Interface mutations in a minibinder against a Eubacteriales spore coat protein

Target, the spore coat protein (possibly a single domain of it): MAAGEKQLDSGNLKVLKDQIGYEALMNKKFNDCSGKCGDIQIKNLCSEAAQVHRQNFVSLKTYLDSHQ

Starting binder, 84 residues: PSLSPAELIEALVGDDPANRRDPPVAPVVLALTRAAYRTEEGRREFAAWFRRAARRSPASTRFVLRVVRRNDRDVYDRVVRDVA

The predicted pose of the binder on its target:
Amino acid sequence: MAAGEKQLDSGNLKVLKDQIGYEALMNKKFNDCSGKCGDIQIKNLCSEAAQVHRQNFVSLKTYLDSHQ
Amino acid sequence: PSLSPAELIEALVGDDPANRRDPPVAPVVLALTRAAYRTEEGRREFAAWFRRAARRSPASTRFVLRVVRRNDRDVYDRVVRDVA
């Protein structure tokens, strides 16, 4: 048993770390797509999607840091 | 340098199921498909890409069709005519 209720078990820790990695990857993919798209409306959609993944990353990372 | 709408769809969707479940992917795929269908050149490039992608990753091209069908019937009908 991890020390105290703030620590995650090993299975939940792996899922969380995998999801954090996924959010970082998708943030990069959408930023790359925004940079490579000529259509301003689509660039904006890609940038918005990238921002969603950045926010998800920050939320998950903050949660991980508070539970380790 | 700019990538075509089809190249961008491939980059976002590929053949990874996780990308198909990512909520922001669908709106971007829809916008890219609509952008492709604004010109005859884009339409031809999209259809050629779609046929190649359907052989490699049928699930990915089914996803693209589902997204377009649900949100833009006119473009969906044009895509189906091109790739049937």

The site is a largely helical surface running from target Tyr22 and His53, across a hydrophobic patch around target Phe30, Ile42 and Leu45, to target Lys36 and the adjoining loop. Binder helix 1 presents Leu8 and Leu12 to this surface, and helix 3 presents Pro24, Val25, Val28, Ala31 and Leu32. From the binder's loops, Leu3 forms a main-chain hydrogen bond with target Lys36, and Asp22 hydrogen-bonds to target Tyr22 and His53. All structures and outcomes here are computed, and none is measured experimentally.

Each candidate is built on and compared with the reference, the best design up to that point. Residues belong to the binder unless marked as the target's.

1. The verdict on Pro1Ser/Asn19Ala is improved predicted binding. Position 1 still only grazes target Lys36, while the shorter side chain at 19, in helix 2, gives up contact with target Met26. Elsewhere, target Lys29 gains a salt bridge to Asp16 and a backbone hydrogen bond with Leu12, and Pro24 loses target Val52. The benefit may therefore be indirect, and neither mutation can be credited alone. This candidate becomes the reference.

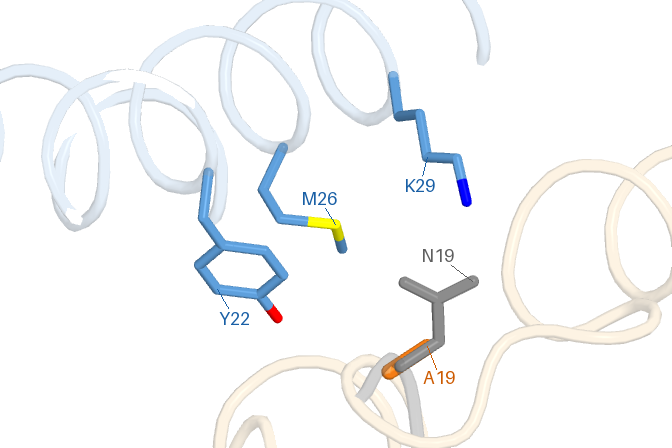
Asn19Ala, with the old side chain in gray, the new in orange, and target Tyr22, Met26 and Lys29 in blue. Only one of the repeated predictions is pictured each time, with dashes for its possible hydrogen bonds; the text counts only contacts that most of the models share.

2. The complex bearing Ser2Ile/Pro24Leu is predicted to be tighter than that of the reference. In the N-terminal loop, Ile2 rests against target Lys36 and Gly38, which serine hardly reaches. Leu24 keeps proline's contacts with target Phe30 and Ala49 and extends to target Val52, and Ala19 now meets target Met26. The larger aliphatic side chains plausibly bury more surface. Both are carried forward.

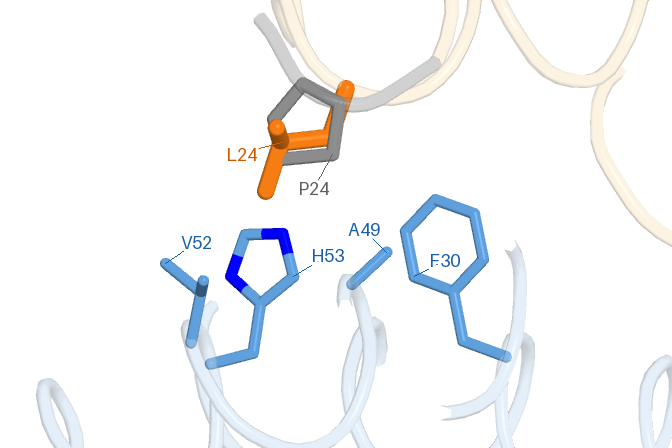
Pro24Leu with target Phe30, Ala49, Val52 and His53.

3. For Ser1Pro/Ala11Gly, the prediction is essentially no change. Before and after, position 1 only brushes target Lys36, as position 11 in helix 1 does target Lys29, so little seems to be at stake. The reference stands.

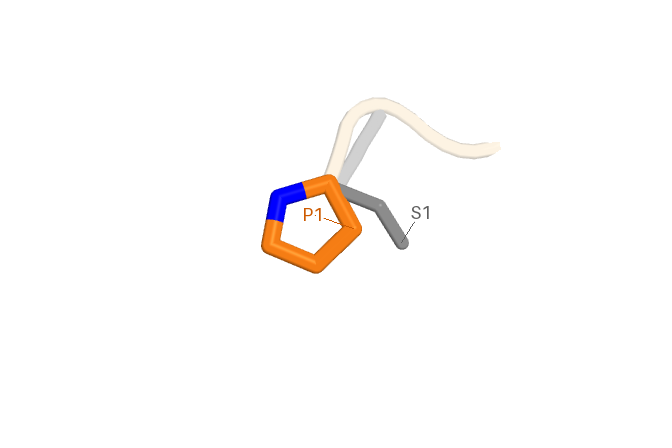
Close-up of Ser1Pro.

4. Versus the reference, Ser1Pro/Ala54Ser is expected to bind about equally well. Position 1 stays at the fringe of target Lys36, and position 54 in helix 4 has no lasting target contact as either residue. Neither mutation is kept.

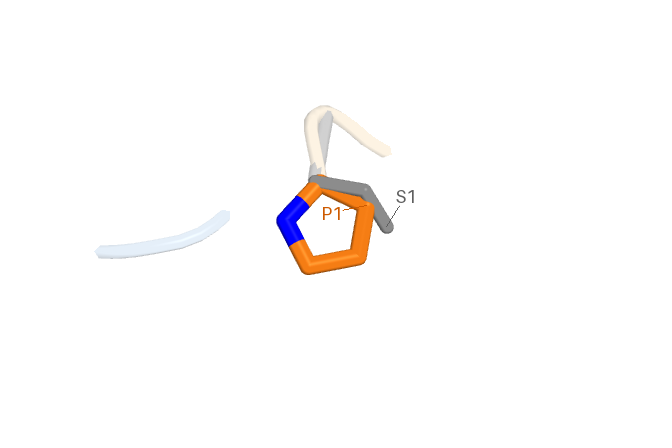
The binder's N-terminus with Ser1Pro.

5. The computed verdict on Asp16Ile/Ala18Trp/Leu24Trp is roughly unchanged binding. Ile16 trades the salt bridge for packing against target Leu25 and Lys29, and Trp18 lies on target Tyr22 as alanine does. Trp24 adds target Leu45 and Glu48 to leucine's partners, but Val25 loses target Phe30. Gains and losses may cancel, and the reference is retained.

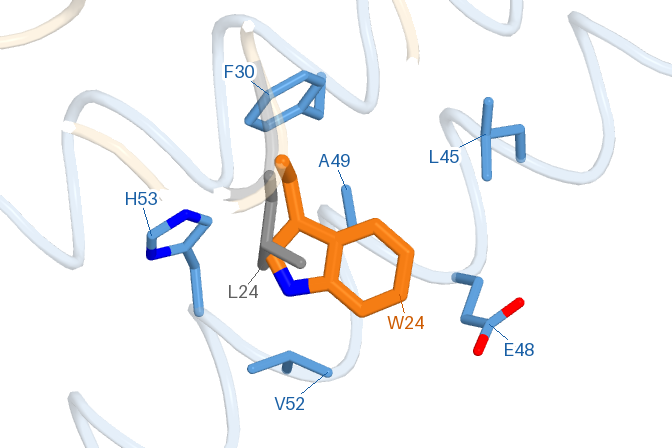
Leu24Trp with target Phe30, Leu45, Glu48, Ala49 and Val52.

6. With Ser1Asp/Ile2Tyr/Asp22His, the modelled complex is far looser. Asp1 makes no stable contact, while Tyr2 keeps isoleucine's partners and adds target Cys37. His22 still hydrogen-bonds to target His53 but only packs against target Tyr22, which gains a bond to the Ala18 backbone. Replacing a small acid with a ring may suit this polar spot poorly, although the contacts do not explain so large a drop. The candidate is dropped.

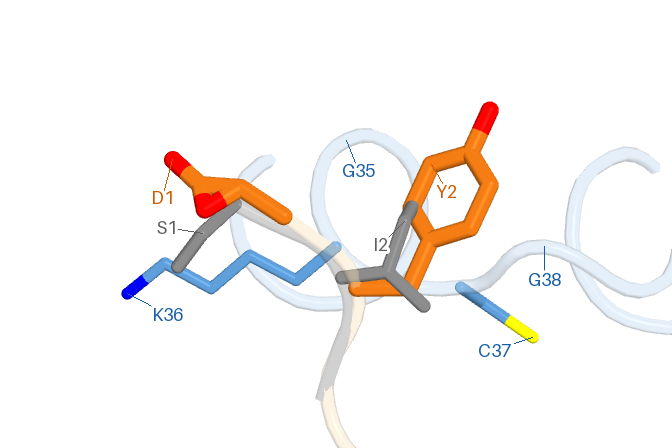
Ile2Tyr and Ser1Asp with target Lys36, Cys37 and Gly38.

7. In short, Leu8Gly/Leu24Tyr gives worse predicted binding. Glycine forfeits the packing of Leu8 against target Cys33, Lys36 and Cys37, and may also loosen helix 1. Ile2 loses target Lys36, and Ala19 loses target Met26. Since Tyr24 keeps leucine's partners, position 8 is the likelier cause. The reference is unchanged.

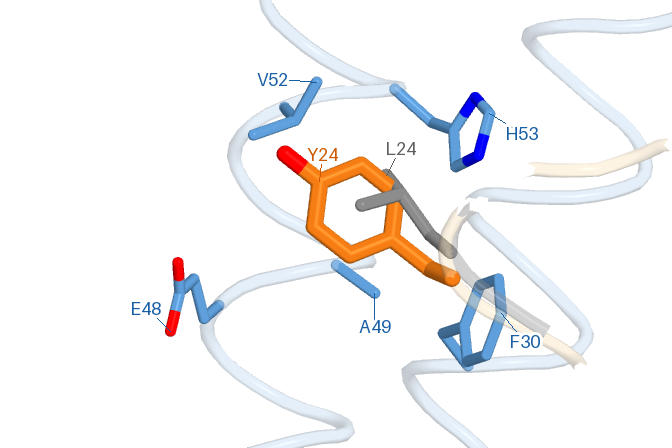
Leu24Tyr with target Phe30, Ala49 and Val52.

8. Relative to the reference, Leu3Pro/Asp22Glu/Ala35Val is predicted to bind far worse. Proline has no amide hydrogen, and the main-chain bond from position 3 to target Lys36 disappears, along with the packing of Ile2 and the contact of Leu8 with target Cys33. Glu22 preserves aspartate's hydrogen bonds, and Val35 in helix 3 sits more fully against target Ile42, which points to the N-terminal loop as the probable cause. None of these is kept.

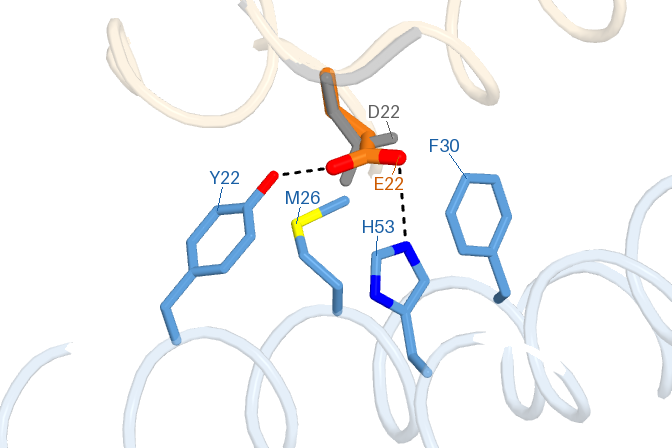
Asp22Glu with target Tyr22, Met26 and His53.

9. The verdict on Ser1Trp/Ile2Gln/Leu24Asp is little change in expected binding. Trp1 newly covers target Cys37, Gly38, Asp39 and Ile42, and Gln2 forms a main-chain bond with target Lys36. Asp24 exchanges contact with target Val52 for a hydrogen bond to target His53. The loss of the Asp16 salt bridge and of Leu12 packing against target Cys33 may offset these gains. The reference stands.

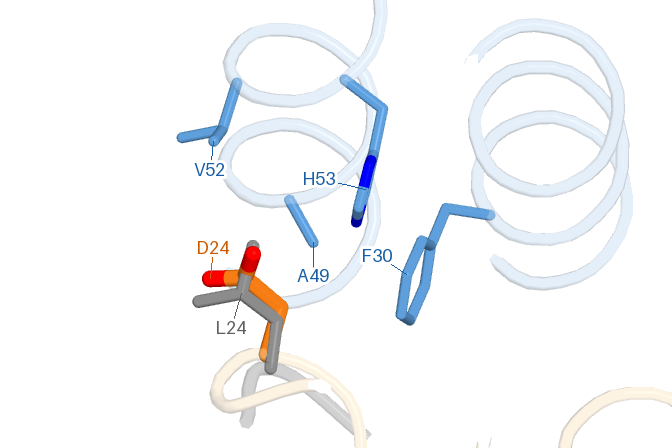
Leu24Asp with target Phe30, Ala49, Val52 and His53.

10. The complex bearing Ala11Glu/Ala31Met is modelled as about as tight as the reference complex. Glu11 forms a salt bridge with target Lys36, but such pairs often yield little when exposed to water, and Leu12 loses target Cys33. Met31 meets target Ile42 just as alanine does. Neither is adopted.

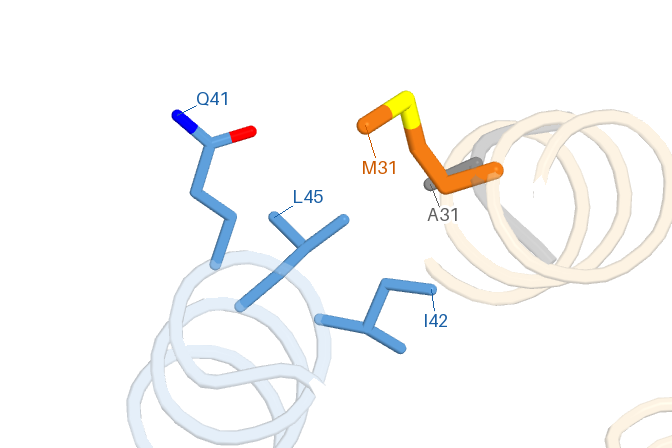
Ala31Met with target Gln41, Ile42 and Leu45.

11. For Ala18Gln/Asp22Thr, the prediction is no appreciable change. Thr22 keeps the hydrogen bond to target Tyr22 but not that to target His53. The backbones of Gln18 and Ala19 also bond to target Tyr22, perhaps in compensation. Aspartate thus appears replaceable in this setting, and the reference is retained.

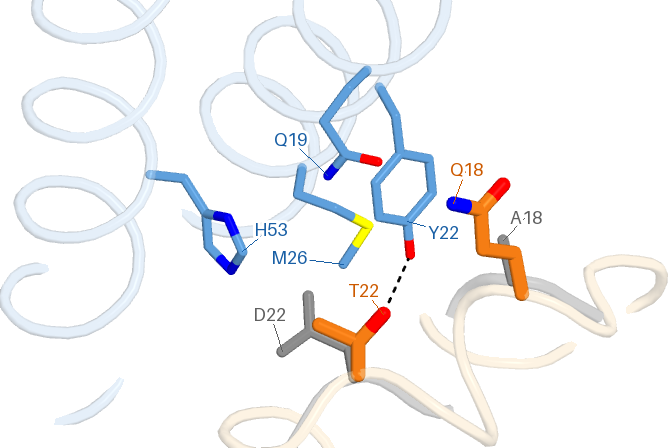
Asp22Thr and Ala18Gln with target Tyr22, Met26 and His53.

12. Against the reference, Ala19Val/Val28Thr is computed to bind about equally well. Val19 touches target Met26 as alanine does. Thr28, similar to valine in shape but more polar, holds target Phe30 while releasing target Leu45 and Cys46, and the Asp16 salt bridge is lost. The contacts do not show why this costs so little. The candidate is not carried forward.

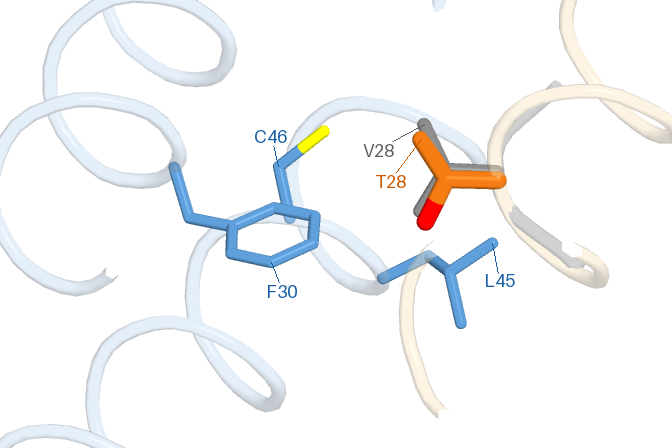
Val28Thr with target Phe30, Leu45 and Cys46.

13. The verdict on Ile2Ala/Leu3Val/Leu8Lys is greatly reduced predicted binding. Ala2 scarcely reaches target Lys36, and Val3 touches that residue without the main-chain bond. Lys8 hydrogen-bonds to the backbone of target Cys33 and Lys36, but places a charge where leucine packs, and Leu12 loses target Cys33. Any of these changes may weaken the hold on this end of the site. The reference stays.

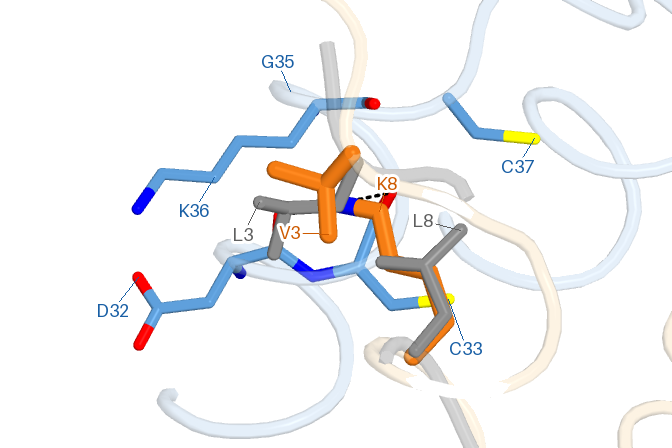
Leu8Lys and Leu3Val with target Cys33, Lys36 and Cys37.

14. With Ser1Pro/Ala11Gly/Pro27Lys, the complex is predicted to be tighter. Lys27 in helix 3 lies against target Leu45, which proline only skims. Pro1 remains peripheral, Gly11 takes over the backbone bond to target Lys29 from Leu12, and the Asp16 salt bridge and the contact of Ala19 with target Met26 lapse. Candidate 3 carries the other two mutations without benefit, so Pro27Lys makes the difference in this background, plausibly through its long aliphatic stem or by relieving the helix of a proline. This candidate becomes the reference.

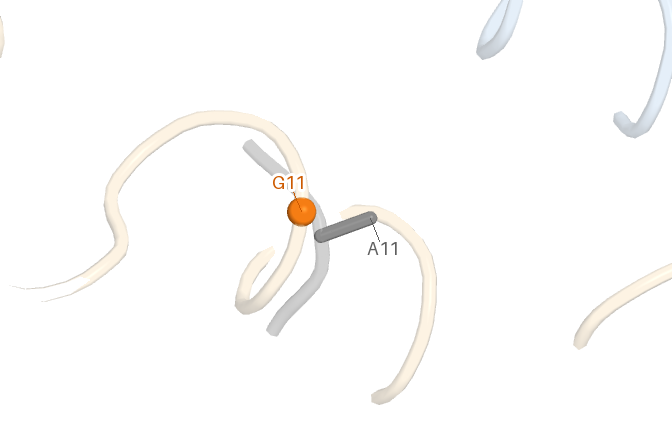
Close-up of Ala11Gly.

15. In brief, Ala19Ser/Ala47Val leaves predicted binding about the same. Ser19, like alanine, is only marginally in contact with target Tyr22, and position 47 in helix 4 stays off the interface. Neither is kept.

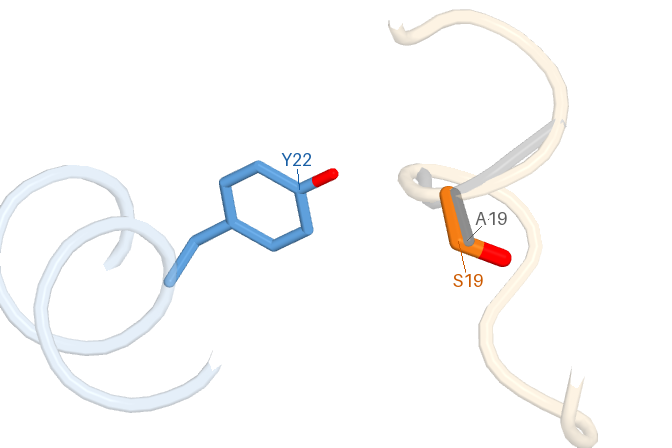
Ala19Ser with target Tyr22.

16. Versus the reference, Tyr37Phe/Ala54Ser/Arg62Ala is expected to bind similarly. These positions, in helices 3, 4 and 5, have no persistent target contact before or after mutation, which probably accounts for the result. The reference stands.

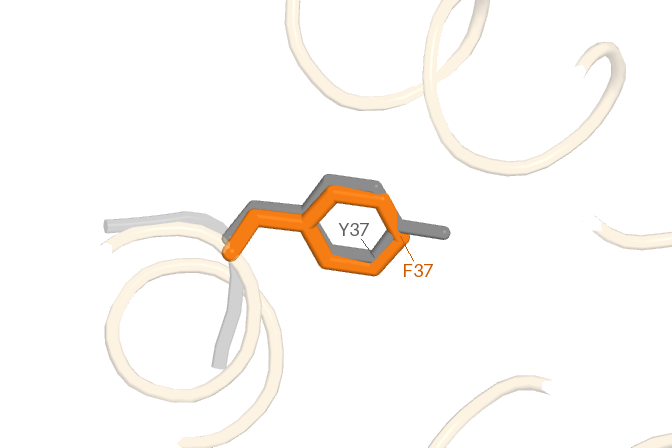
Close-up of Tyr37Phe.

17. The computed verdict on Leu3Gln/Leu12Asp/Asp22Thr is greatly reduced binding. The binder adopts a different pose, with Gln3 against target Cys33 instead of bonded to target Lys36, and with Asp12 and Thr22 disengaged. Leu12 normally lies against target Lys29, Phe30 and Cys33, where a carboxylate would be costly to bury. As Thr22 is tolerated in candidate 11, positions 3 and 12 are the likelier causes. The candidate is dropped.

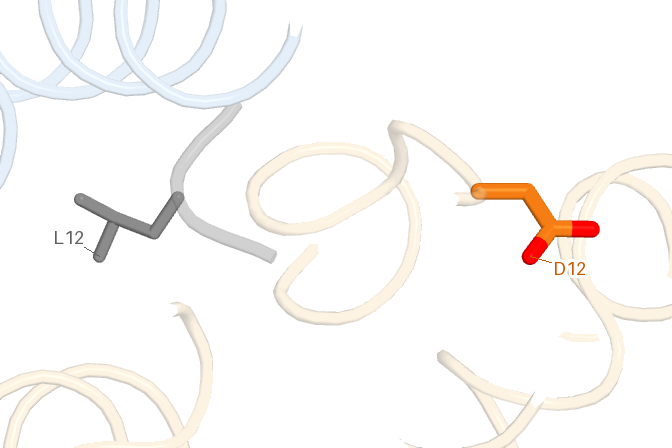
Leu12Asp, with the old binder superimposed on the new pose.

The best design overall is candidate 14, which differs from the start by Ser2Ile/Ala11Gly/Asn19Ala/Pro24Leu/Pro27Lys. It is predicted to bind far better than the start, and its interface is modelled with confidence.

Final sequence: PILSPAELIEGLVGDDPAARRDPLVAKVVLALTRAAYRTEEGRREFAAWFRRAARRSPASTRFVLRVVRRNDRDVYDRVVRDVA

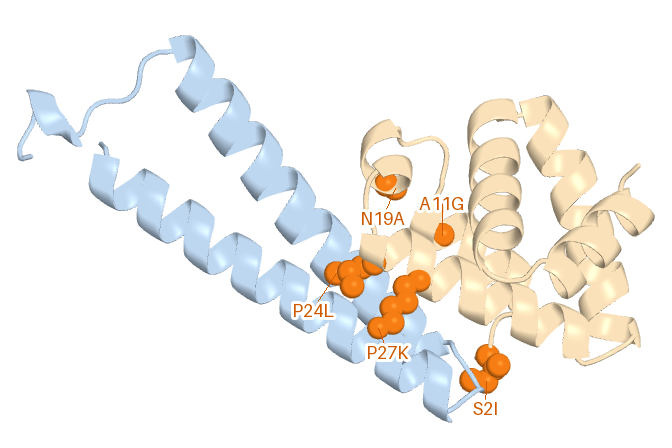
The final complex, with the target in pale blue, the binder in pale orange and side chains that differ from the start as orange spheres.

The predictions favor a binder that grips the region around target Cys33 and Lys36 with aliphatic side chains: Ile2, Leu3 with its main-chain hydrogen bond, Leu8 and Leu12. Along helix 3 they favor largely nonpolar packing, with Leu24, Val25 and Val28 on target Phe30, a long side chain such as Lys27 on target Leu45, and Ala31 and Leu32 on target Ile42. This face appears more forgiving, since Trp24, Asp24, Thr28 and Met31 each occur in candidates of little net effect. At position 22, a small polar residue that hydrogen-bonds to target Tyr22 is preferred.

The predictions argue against replacing Leu3, placing glycine or lysine at 8 or aspartate at 12, and, less clearly, enlarging residue 22, although each of these is seen only alongside other mutations. Adding a salt bridge at position 11 or altering residues away from the interface brings no predicted gain.